The target is an anti-sigma factor antagonist, and its modelled sequence is: MTIPAAAPQLTLEIEHQGTTTIVKCHGKLVSGVTDVLYLGVKEHIAGSKRIILDLTDLAYMDSMGLGTLMRLYVSCRASGCTLELIHIGKRIRELLELTNIWSVFATVGEHGIKF

The starting nanobody, numbered sequentially along the chain, is: QVQLQESGGGLVQAGGSLRLSCAASGSIFSISAAGWYRQAPGKEREFVAGIVYRDRTNYADSVKGRFTISRDNAKNTVYLQMNSLKPEDTAVYYCAVKVSKRKVIGPPSESVLNYWGQGTQVTVSS

The two are predicted to dock like this:
Amino acid sequence: MTIPAAAPQLTLEIEHQGTTTIVKCHGKLVSGVTDVLYLGVKEHIAGSKRIILDLTDLAYMDSMGLGTLMRLYVSCRASGCTLELIHIGKRIRELLELTNIWSVFATVGEHGIKF
Amino acid sequence: QVQLQESGGGLVQAGGSLRLSCAASGSIFSISAAGWYRQAPGKEREFVAGIVYRDRTNYADSVKGRFTISRDNAKNTVYLQMNSLKPEDTAVYYCAVKVSKRKVIGPPSESVLNYWGQGTQVTVSS
């Protein structure tokens, strides 16, 4: 096994606005980096009524990334915190629809995924 | 408007050391994340080292153990200590920073770093 020339990377920018936490995601949400998202967001659930994942700069997501979104959704719901996705790209929207995960988020964010 | 001034590059023999500096000016916000990238002739620009929230660091595998990124927030300056230099390290080295109040987690990607230096040449002779 050789080390890839460009290992998958995920970077988060986190901003707090009152009880709302905005997490801007940059890069790819794939196997090998999902803990960056999970651990980076999880620590803010207890202090937030609302967490918004801004996917503007998220180029790609695989099934491990989808699983991570579901883990966060469950954790947020258990704590009385809403998890919202905004600026979902076409490729990621298609993945959410194909896997039926879109329907989980559609009620909360049917109007463009609640911020 | 943020301006970056890189220094410390030059010519060095293999096995030698160089320390790059990158000073940021023109902003009331401190550096929230910084990185060093390099580009060798005919190659794509590549990540070398980054420093983010709580001074957590990340390194490309090719430089791990030889290069150390650090910063001095009082001086708004980022450093790259490069030891045990190899001819393969020859490149133009770019400092890049994110200046904001936001926390940055994970390796600082090019899309996160919003101010870039002009680059400094590092040449390692065999």
């Amino acid at each position: 096994m050789t080390i890839p020339a460009a290992a998958p990377q995920l970077t988060l920018e986190i901003e707090h606005q009152g009880t709302t936490t905005i997490v801007k995601c940059h890069g790819k949400l794939v196997s090998g980096v999902t803990d960056v998202l999970y651990l980076g967001v999880k620590e803010h659930i207890a202090g937030s009524k609302r967490i918004i994942l801004d996917l503007t700069d998220l180029a790609y997501m695989d099934s491990m990334g989808l699983g991570t979104l579901m883990r966060l959704y469950v954790s947020c719901r258990a704590s009385g915190c809403t998890l919202e996705l905004i600026h979902i790209g076409k490729r990621i929207r298609e993945l959410l629809e194909l896997t039926n995960i879109w329907s989980v988020f559609a009620t909360v964010g049917e109007h463009g995924i609640k911020f | 408007q943020v301006q970056l001034q890189e220094s410390g590059g030059g010519l060095v023999q293999a096995g030698g050391s160089l320390r790059l500096s990158c000073a940021a000016s023109g902003s009331i916000f401190s550096i929230s994340a910084a990185g060093w990238y390099r580009q060798a002739p005919g190659k794509e620009r590549e990540f070398v080292a980054g420093i983010v929230y709580r001074d957590r660091t990340n390194y490309a595998d090719s430089v791990k153990g030889r290069f150390t990124i650090s910063r001095d927030n009082a001086k708004n300056t980022v450093y790259l200590q490069m030891n045990s230099l190899k001819p393969e390290d020859t490149a133009v080295y770019y400092c890049a920073v994110k200046v904001s109040k936001r926390k940055v987690i994970g390796p600082p990607s090019e899309s996160v770093l919003n101010y870039w230096g002009q680059g400094t040449q590092v040449t390692v002779s065999s």

All structures and binding outcomes below were predicted by computation, and none was measured.

## Mutant 1: V104R

V104R, in the nanobody's CDR3, was predicted to weaken binding sharply relative to the starting design, which served as the reference. The valine had only grazed the target's T11, L12 and E13, yet with arginine the complex could not be modelled reliably. A long, charged side chain may be hard to accommodate against this strand, even with an acidic residue nearby.

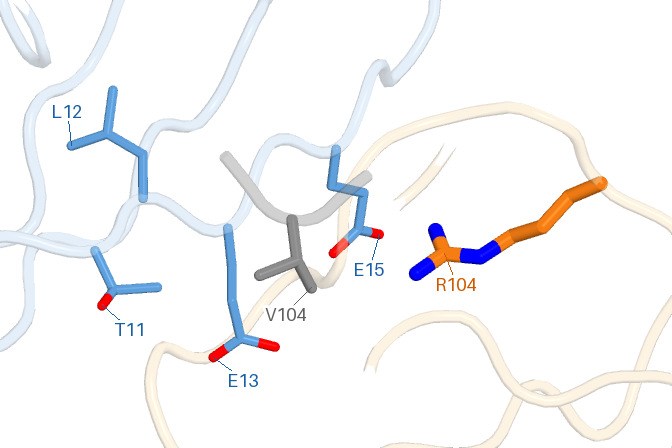
V104R laid onto the reference pose near target T11, L12, E13 and E15, with the old side chain gray, the new one orange and target residues blue. Here and below, any dashes link polar atoms that lie close in one sampled model; the discussion ignores those that don't recur across predictions.

## Mutant 2: G106R

A large loss of binding was predicted for G106R. This CDR3 glycine had made marginal contact with the target's L10, T11 and V36, and the mutant had no dependable bound arrangement. Glycine takes little room and permits unusual backbone angles, and the loop may have needed either property.

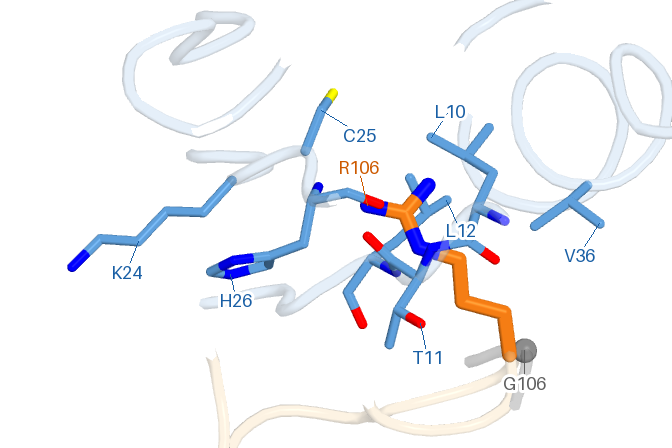
G106R overlaid on the reference pose, with target L10, T11, L12, K24, C25, H26 and V36.

## Mutant 3: V104I

V104I left predicted binding about the same, and the reference was retained. Isoleucine rested against the target's E13 more fully than valine had. Elsewhere, the nanobody's S109 gained a backbone hydrogen bond to target T11, while its V112 lost contact with E13. Position 104 apparently tolerated a slightly larger nonpolar, beta-branched residue without profiting from it.

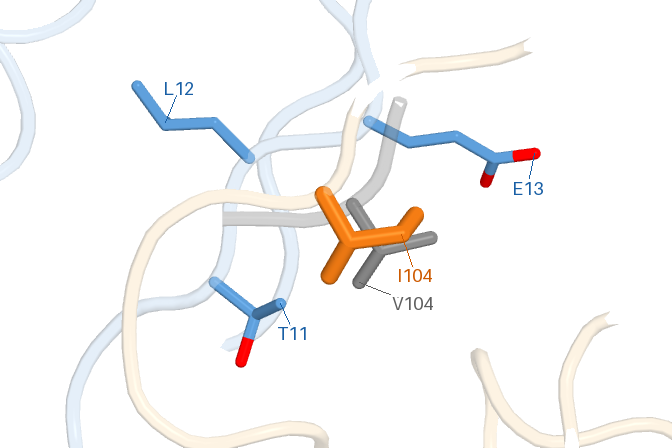
V104I beside target T11, L12 and E13.

## Mutant 4: V112N

Substituting V112N, later in CDR3, was predicted to weaken binding greatly. Valine had lain against the target's T11, E13 and H26, whereas asparagine merely brushed H26. Those target residues are polar, but their carbon atoms and the histidine ring offer a surface for nonpolar packing, which an amide probably covered poorly.

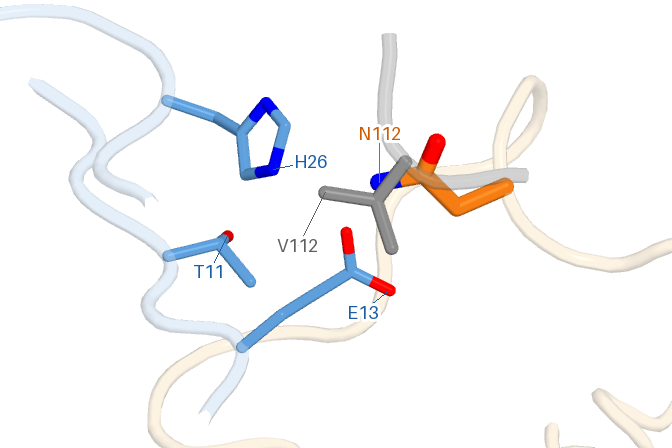
V112N with target T11, E13 and H26.

## Mutant 5: P107L/S109L

Together, the CDR3 substitutions P107L/S109L were predicted to weaken binding severely. P107 had made a backbone hydrogen bond to the target's T11, and S109 had lightly touched target T11 and H26. The double mutant could not be placed with confidence. Losing proline's rigidity or adding bulk could each have disturbed the loop, and this mutant could not separate the two.

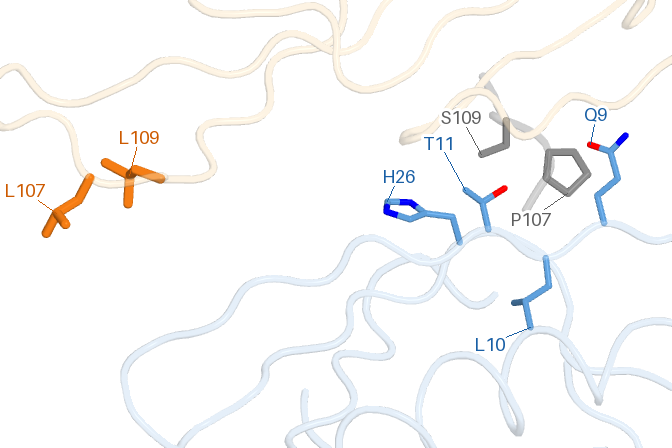
P107L/S109L superimposed on the reference pose, near target Q9, L10, T11 and H26.

## Mutant 6: V112E

With V112E, predicted binding fell steeply. In place of valine's packing against the target's T11, E13 and H26, there was no trustworthy pose to inspect. A plausible reason is that glutamate both removed a nonpolar contact and brought negative charge toward E13.

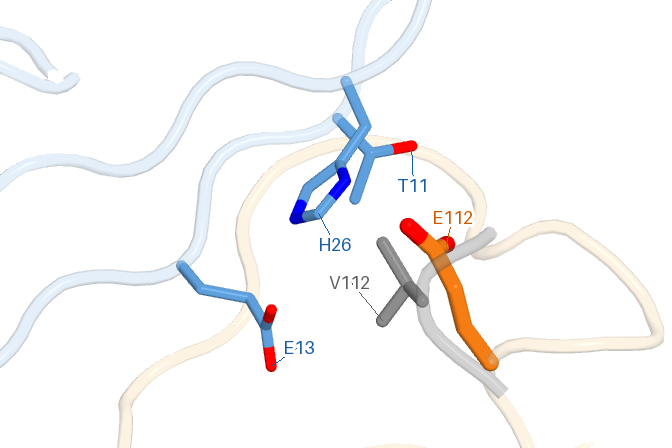
V112E and target residues T11, E13 and H26.

## Mutant 7: V112T

V112T was predicted to weaken binding, though less drastically than asparagine or glutamate. Threonine kept valine's contacts with the target's E13 and H26 but lost the one with T11. It has nearly valine's shape, with a hydroxyl replacing a methyl, so the comparison suggested that nonpolar character mattered here as well as shape.

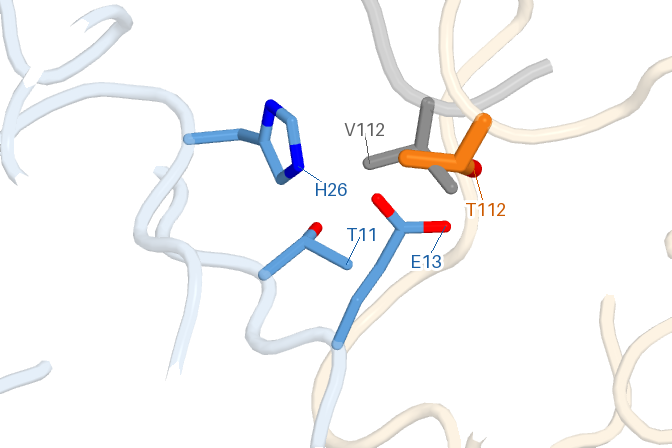
V112T next to target T11, E13 and H26.

## Mutant 8: I105V/V112I

The CDR3 pair I105V/V112I was predicted to strengthen binding and became the reference. Position 105 kept its backbone-to-backbone hydrogen bond with the target's L12, while its side-chain contact shifted from target I14 to L12. At 112, isoleucine leaned on H26 alone, where valine had also reached T11 and E13.

Both positions stayed nonpolar and beta-branched, which suits an extended backbone. The contacts did not make the gain obvious, and neither substitution could be credited separately.

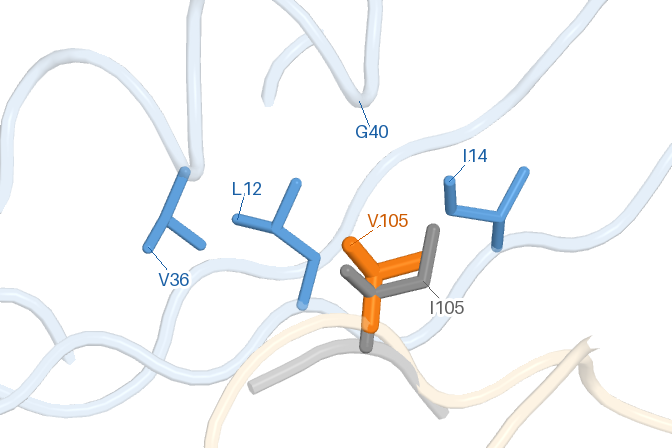
The I105V substitution among target L12, I14, V36 and G40.

## Mutant 9: V105P/P108L

V105P/P108L, both in CDR3, was predicted to weaken binding markedly against the new reference. V105 had packed and hydrogen-bonded with the target's L12, while P108 had only skimmed target T11. No reliable complex emerged. Proline lacks a backbone NH and fits poorly into paired strands, making V105P a reasonable suspect, but P108L may also have altered the loop.

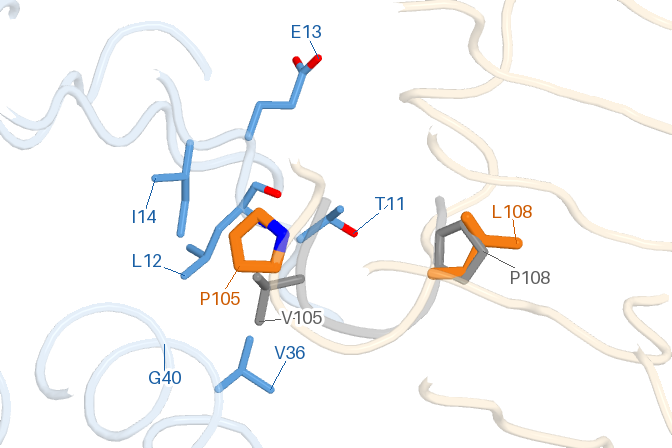
V105P/P108L laid onto the reference pose, with target T11, L12, E13, I14, V36 and G40.

## Mutant 10: R102F

For R102F, in CDR3, the prediction was much weaker binding. In the reference, arginine lay along the target's E13 and formed salt bridges with E13 and E15. Phenylalanine contacted E13, E15 and K24 but could not pair with their charges. Covering this acidic patch with a ring was apparently a poor exchange for complementing it.

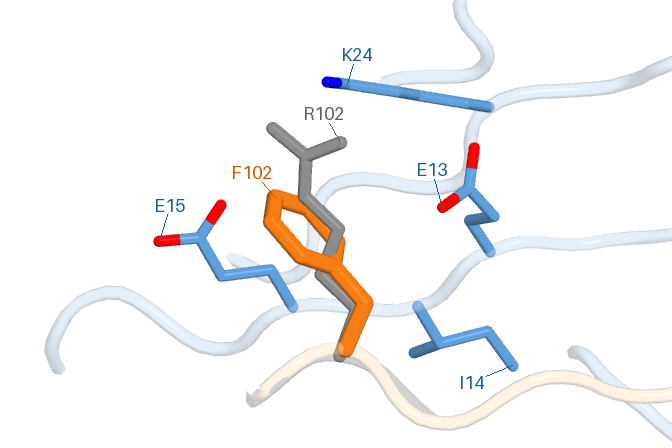
R102F facing target E13, I14, E15 and K24.

## Mutant 11: K103T

K103T, at the next CDR3 position, was predicted to weaken binding. Threonine preserved the main-chain hydrogen bond with the target's I14 but lost lysine's hydrogen bond to target H16. The nanobody's Y53 gained a hydrogen bond to target E43, which did not make up the difference. Threonine may simply have been too short to reach H16.

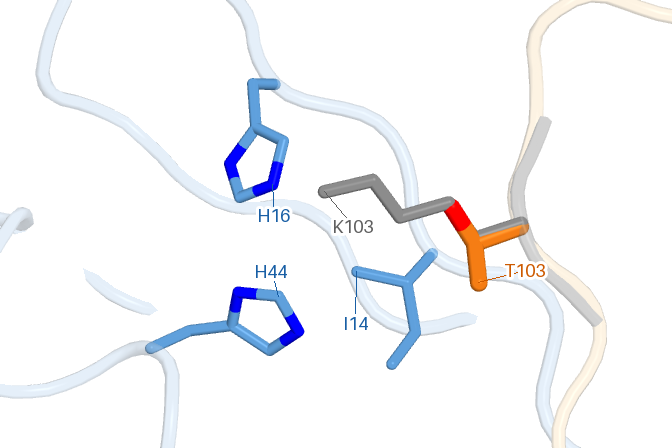
K103T near target I14, H16 and H44.

## Mutant 12: N58Y

N58Y, in CDR2, was predicted to strengthen binding, and it was carried into the reference. Asparagine had no consistent target contact, whereas tyrosine settled against the target's M1 and I3. The nanobody's Y59 gained backbone-to-backbone hydrogen bonds with those same residues, and its P107 also met I3, although its K101 lost a salt bridge to target E15.

The aromatic ring probably gave the target's nonpolar N-terminus a surface to lie on. Chain ends are often mobile, so that arrangement deserved some caution.

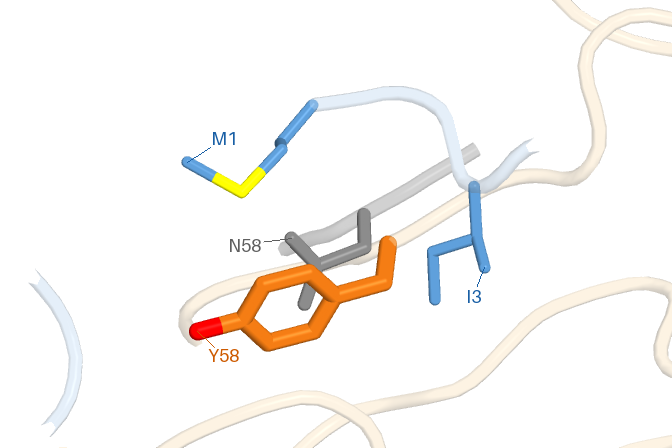
N58Y with target M1 and I3.

## Mutant 13: Y53L

The CDR2 substitution Y53L was predicted to weaken binding substantially. Tyrosine had been only just in touch with the target's helical residue E43, and leucine made no persistent target contact. Meanwhile, the nanobody's V105 gained packing against target I14. These small changes did not explain so large a drop, though tyrosine might have helped support the nanobody's own loops.

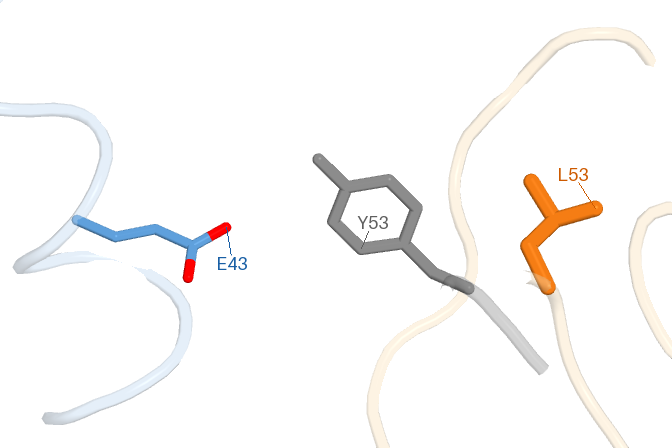
Y53L and target E43.

## Mutant 14: I112E

Predicted binding weakened with I112E. Glutamate still contacted the target's H26, as isoleucine had, but placed its negative charge close to target E13. The nanobody's framework residue F47 also lost contact with target I3, and its Y58 with M1 and I3. Charge repulsion was a likely contributor, consistent with V112E on the starting design.

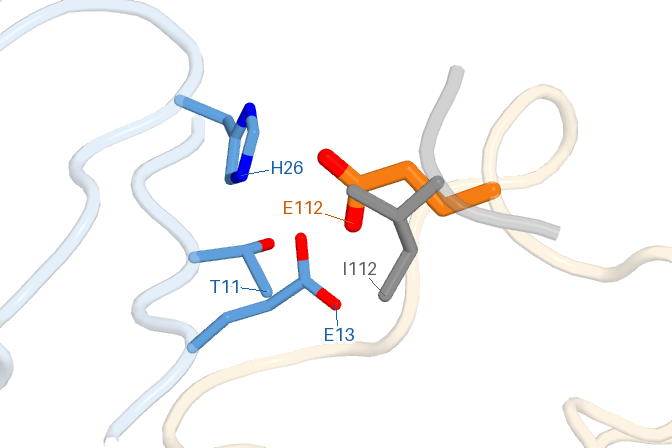
I112E alongside target T11, E13 and H26.

## Mutant 15: Y53R

Y53R was predicted to weaken binding. Arginine turned tyrosine's faint contact with the target's E43 into a salt bridge, so the contacts alone did not account for the loss. Exposed salt bridges often contribute little because water competes for both charges. With leucine also unfavorable, tyrosine's ring or hydroxyl may have had a role that neither replacement filled.

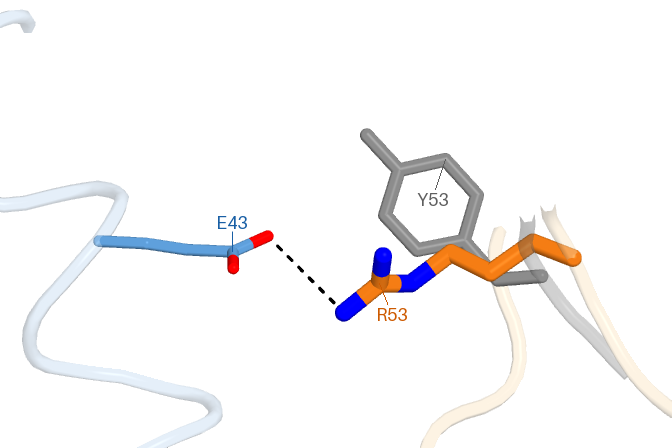
Y53R opposite target E43.

## Mutant 16: S109L

On its own, S109L was predicted to strengthen binding, and this mutant became the reference. Serine had sat at the fringe of the target's Q9 and T11. Leucine nestled against P8, Q9, T11 and H26 and made a backbone hydrogen bond to T11, probably filling space that serine left open. The nanobody's F47 and P107 gained contact with target P8, and its V105 with I14.

F47 lost its contact with target I3, and Y58 those with M1 and I3, so the gain came despite giving up that N-terminal packing. The result also cast suspicion on P107L in mutant 5, although that pair was tested on a different background.

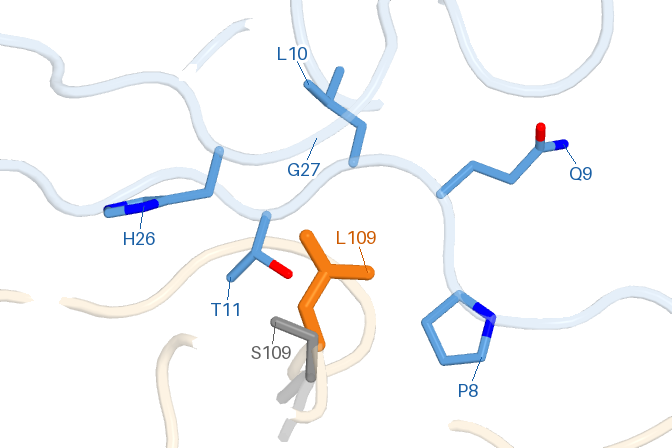
S109L amid target P8, Q9, L10, T11, H26 and G27.

## Mutant 17: G106D

G106D was predicted to weaken binding drastically. Glycine had again been in slight contact with the target's L10, T11 and V36, and aspartate yielded no convincing pose. Since opposite charges had both been unfavorable, limited room or backbone geometry was a likelier cause than the sign of the charge, though these partly nonpolar surroundings may disfavor any charge.

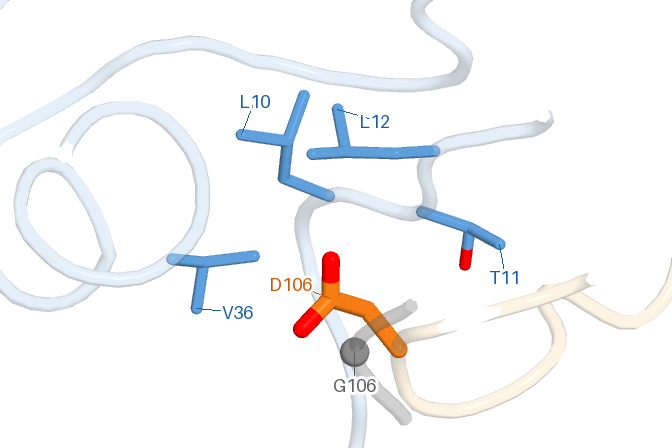
G106D overlaid on the reference pose, with target L10, T11, L12 and V36.

## Mutant 18: K103M

K103M made essentially no difference to predicted binding and was not kept. Methionine retained the backbone pairing with the target's I14 and traded lysine's hydrogen bond to H16 for packing against I14, H16 and H44. Taken with K103T, this suggested that a long side chain reaching H16 mattered more than a positive charge.

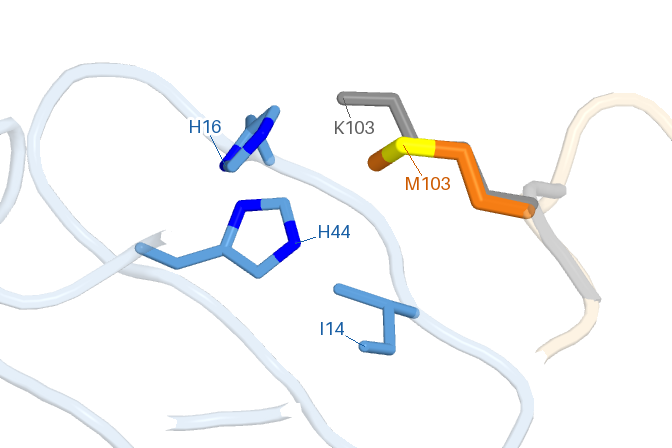
K103M against target I14, H16 and H44.

## The final design and what the predictions favor

The best design carried N58Y/I105V/S109L/V112I. It had a confidently modelled interface and was predicted to bind much more strongly than the starting nanobody.

Its sequence is: QVQLQESGGGLVQAGGSLRLSCAASGSIFSISAAGWYRQAPGKEREFVAGIVYRDRTYYADSVKGRFTISRDNAKNTVYLQMNSLKPEDTAVYYCAVKVSKRKVVGPPLESILNYWGQGTQVTVSS

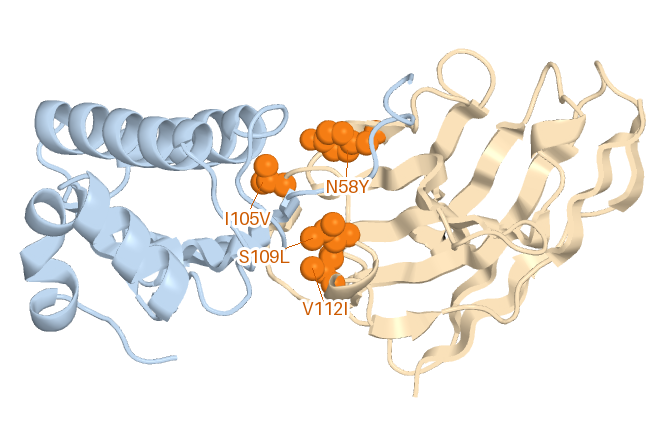
The whole final complex, with the target pale blue, the nanobody pale orange and side chains that differ from the start as orange spheres.

The predictions favor a CDR3 that runs along the target's L10 to H16 strand, with backbone hydrogen bonds from nanobody K103 to target I14, V105 to L12, and P107 and L109 to T11. The target's acidic residues call for positive partners, with nanobody K98 meeting E13 and R102 meeting both E13 and E15. Position 103 suits a long side chain, either lysine or methionine.

Nonpolar side chains are favored around that core: valine or isoleucine at 104, V105 against target L12 and I14, L109 against P8, Q9, T11 and H26, and I112 against T11 and H26. Nanobody F47 and P107 add contact with target P8. In CDR2, tyrosine is favored at 53, for unclear reasons, and at 58, although its N-terminal packing did not persist.

The predictions argue against arginine at 104, charged replacements for G106, polar or acidic residues at 112, phenylalanine at 102 and threonine at 103. Introducing proline at 105 or removing it from 107 or 108 also looks risky, though those substitutions were only tested in pairs.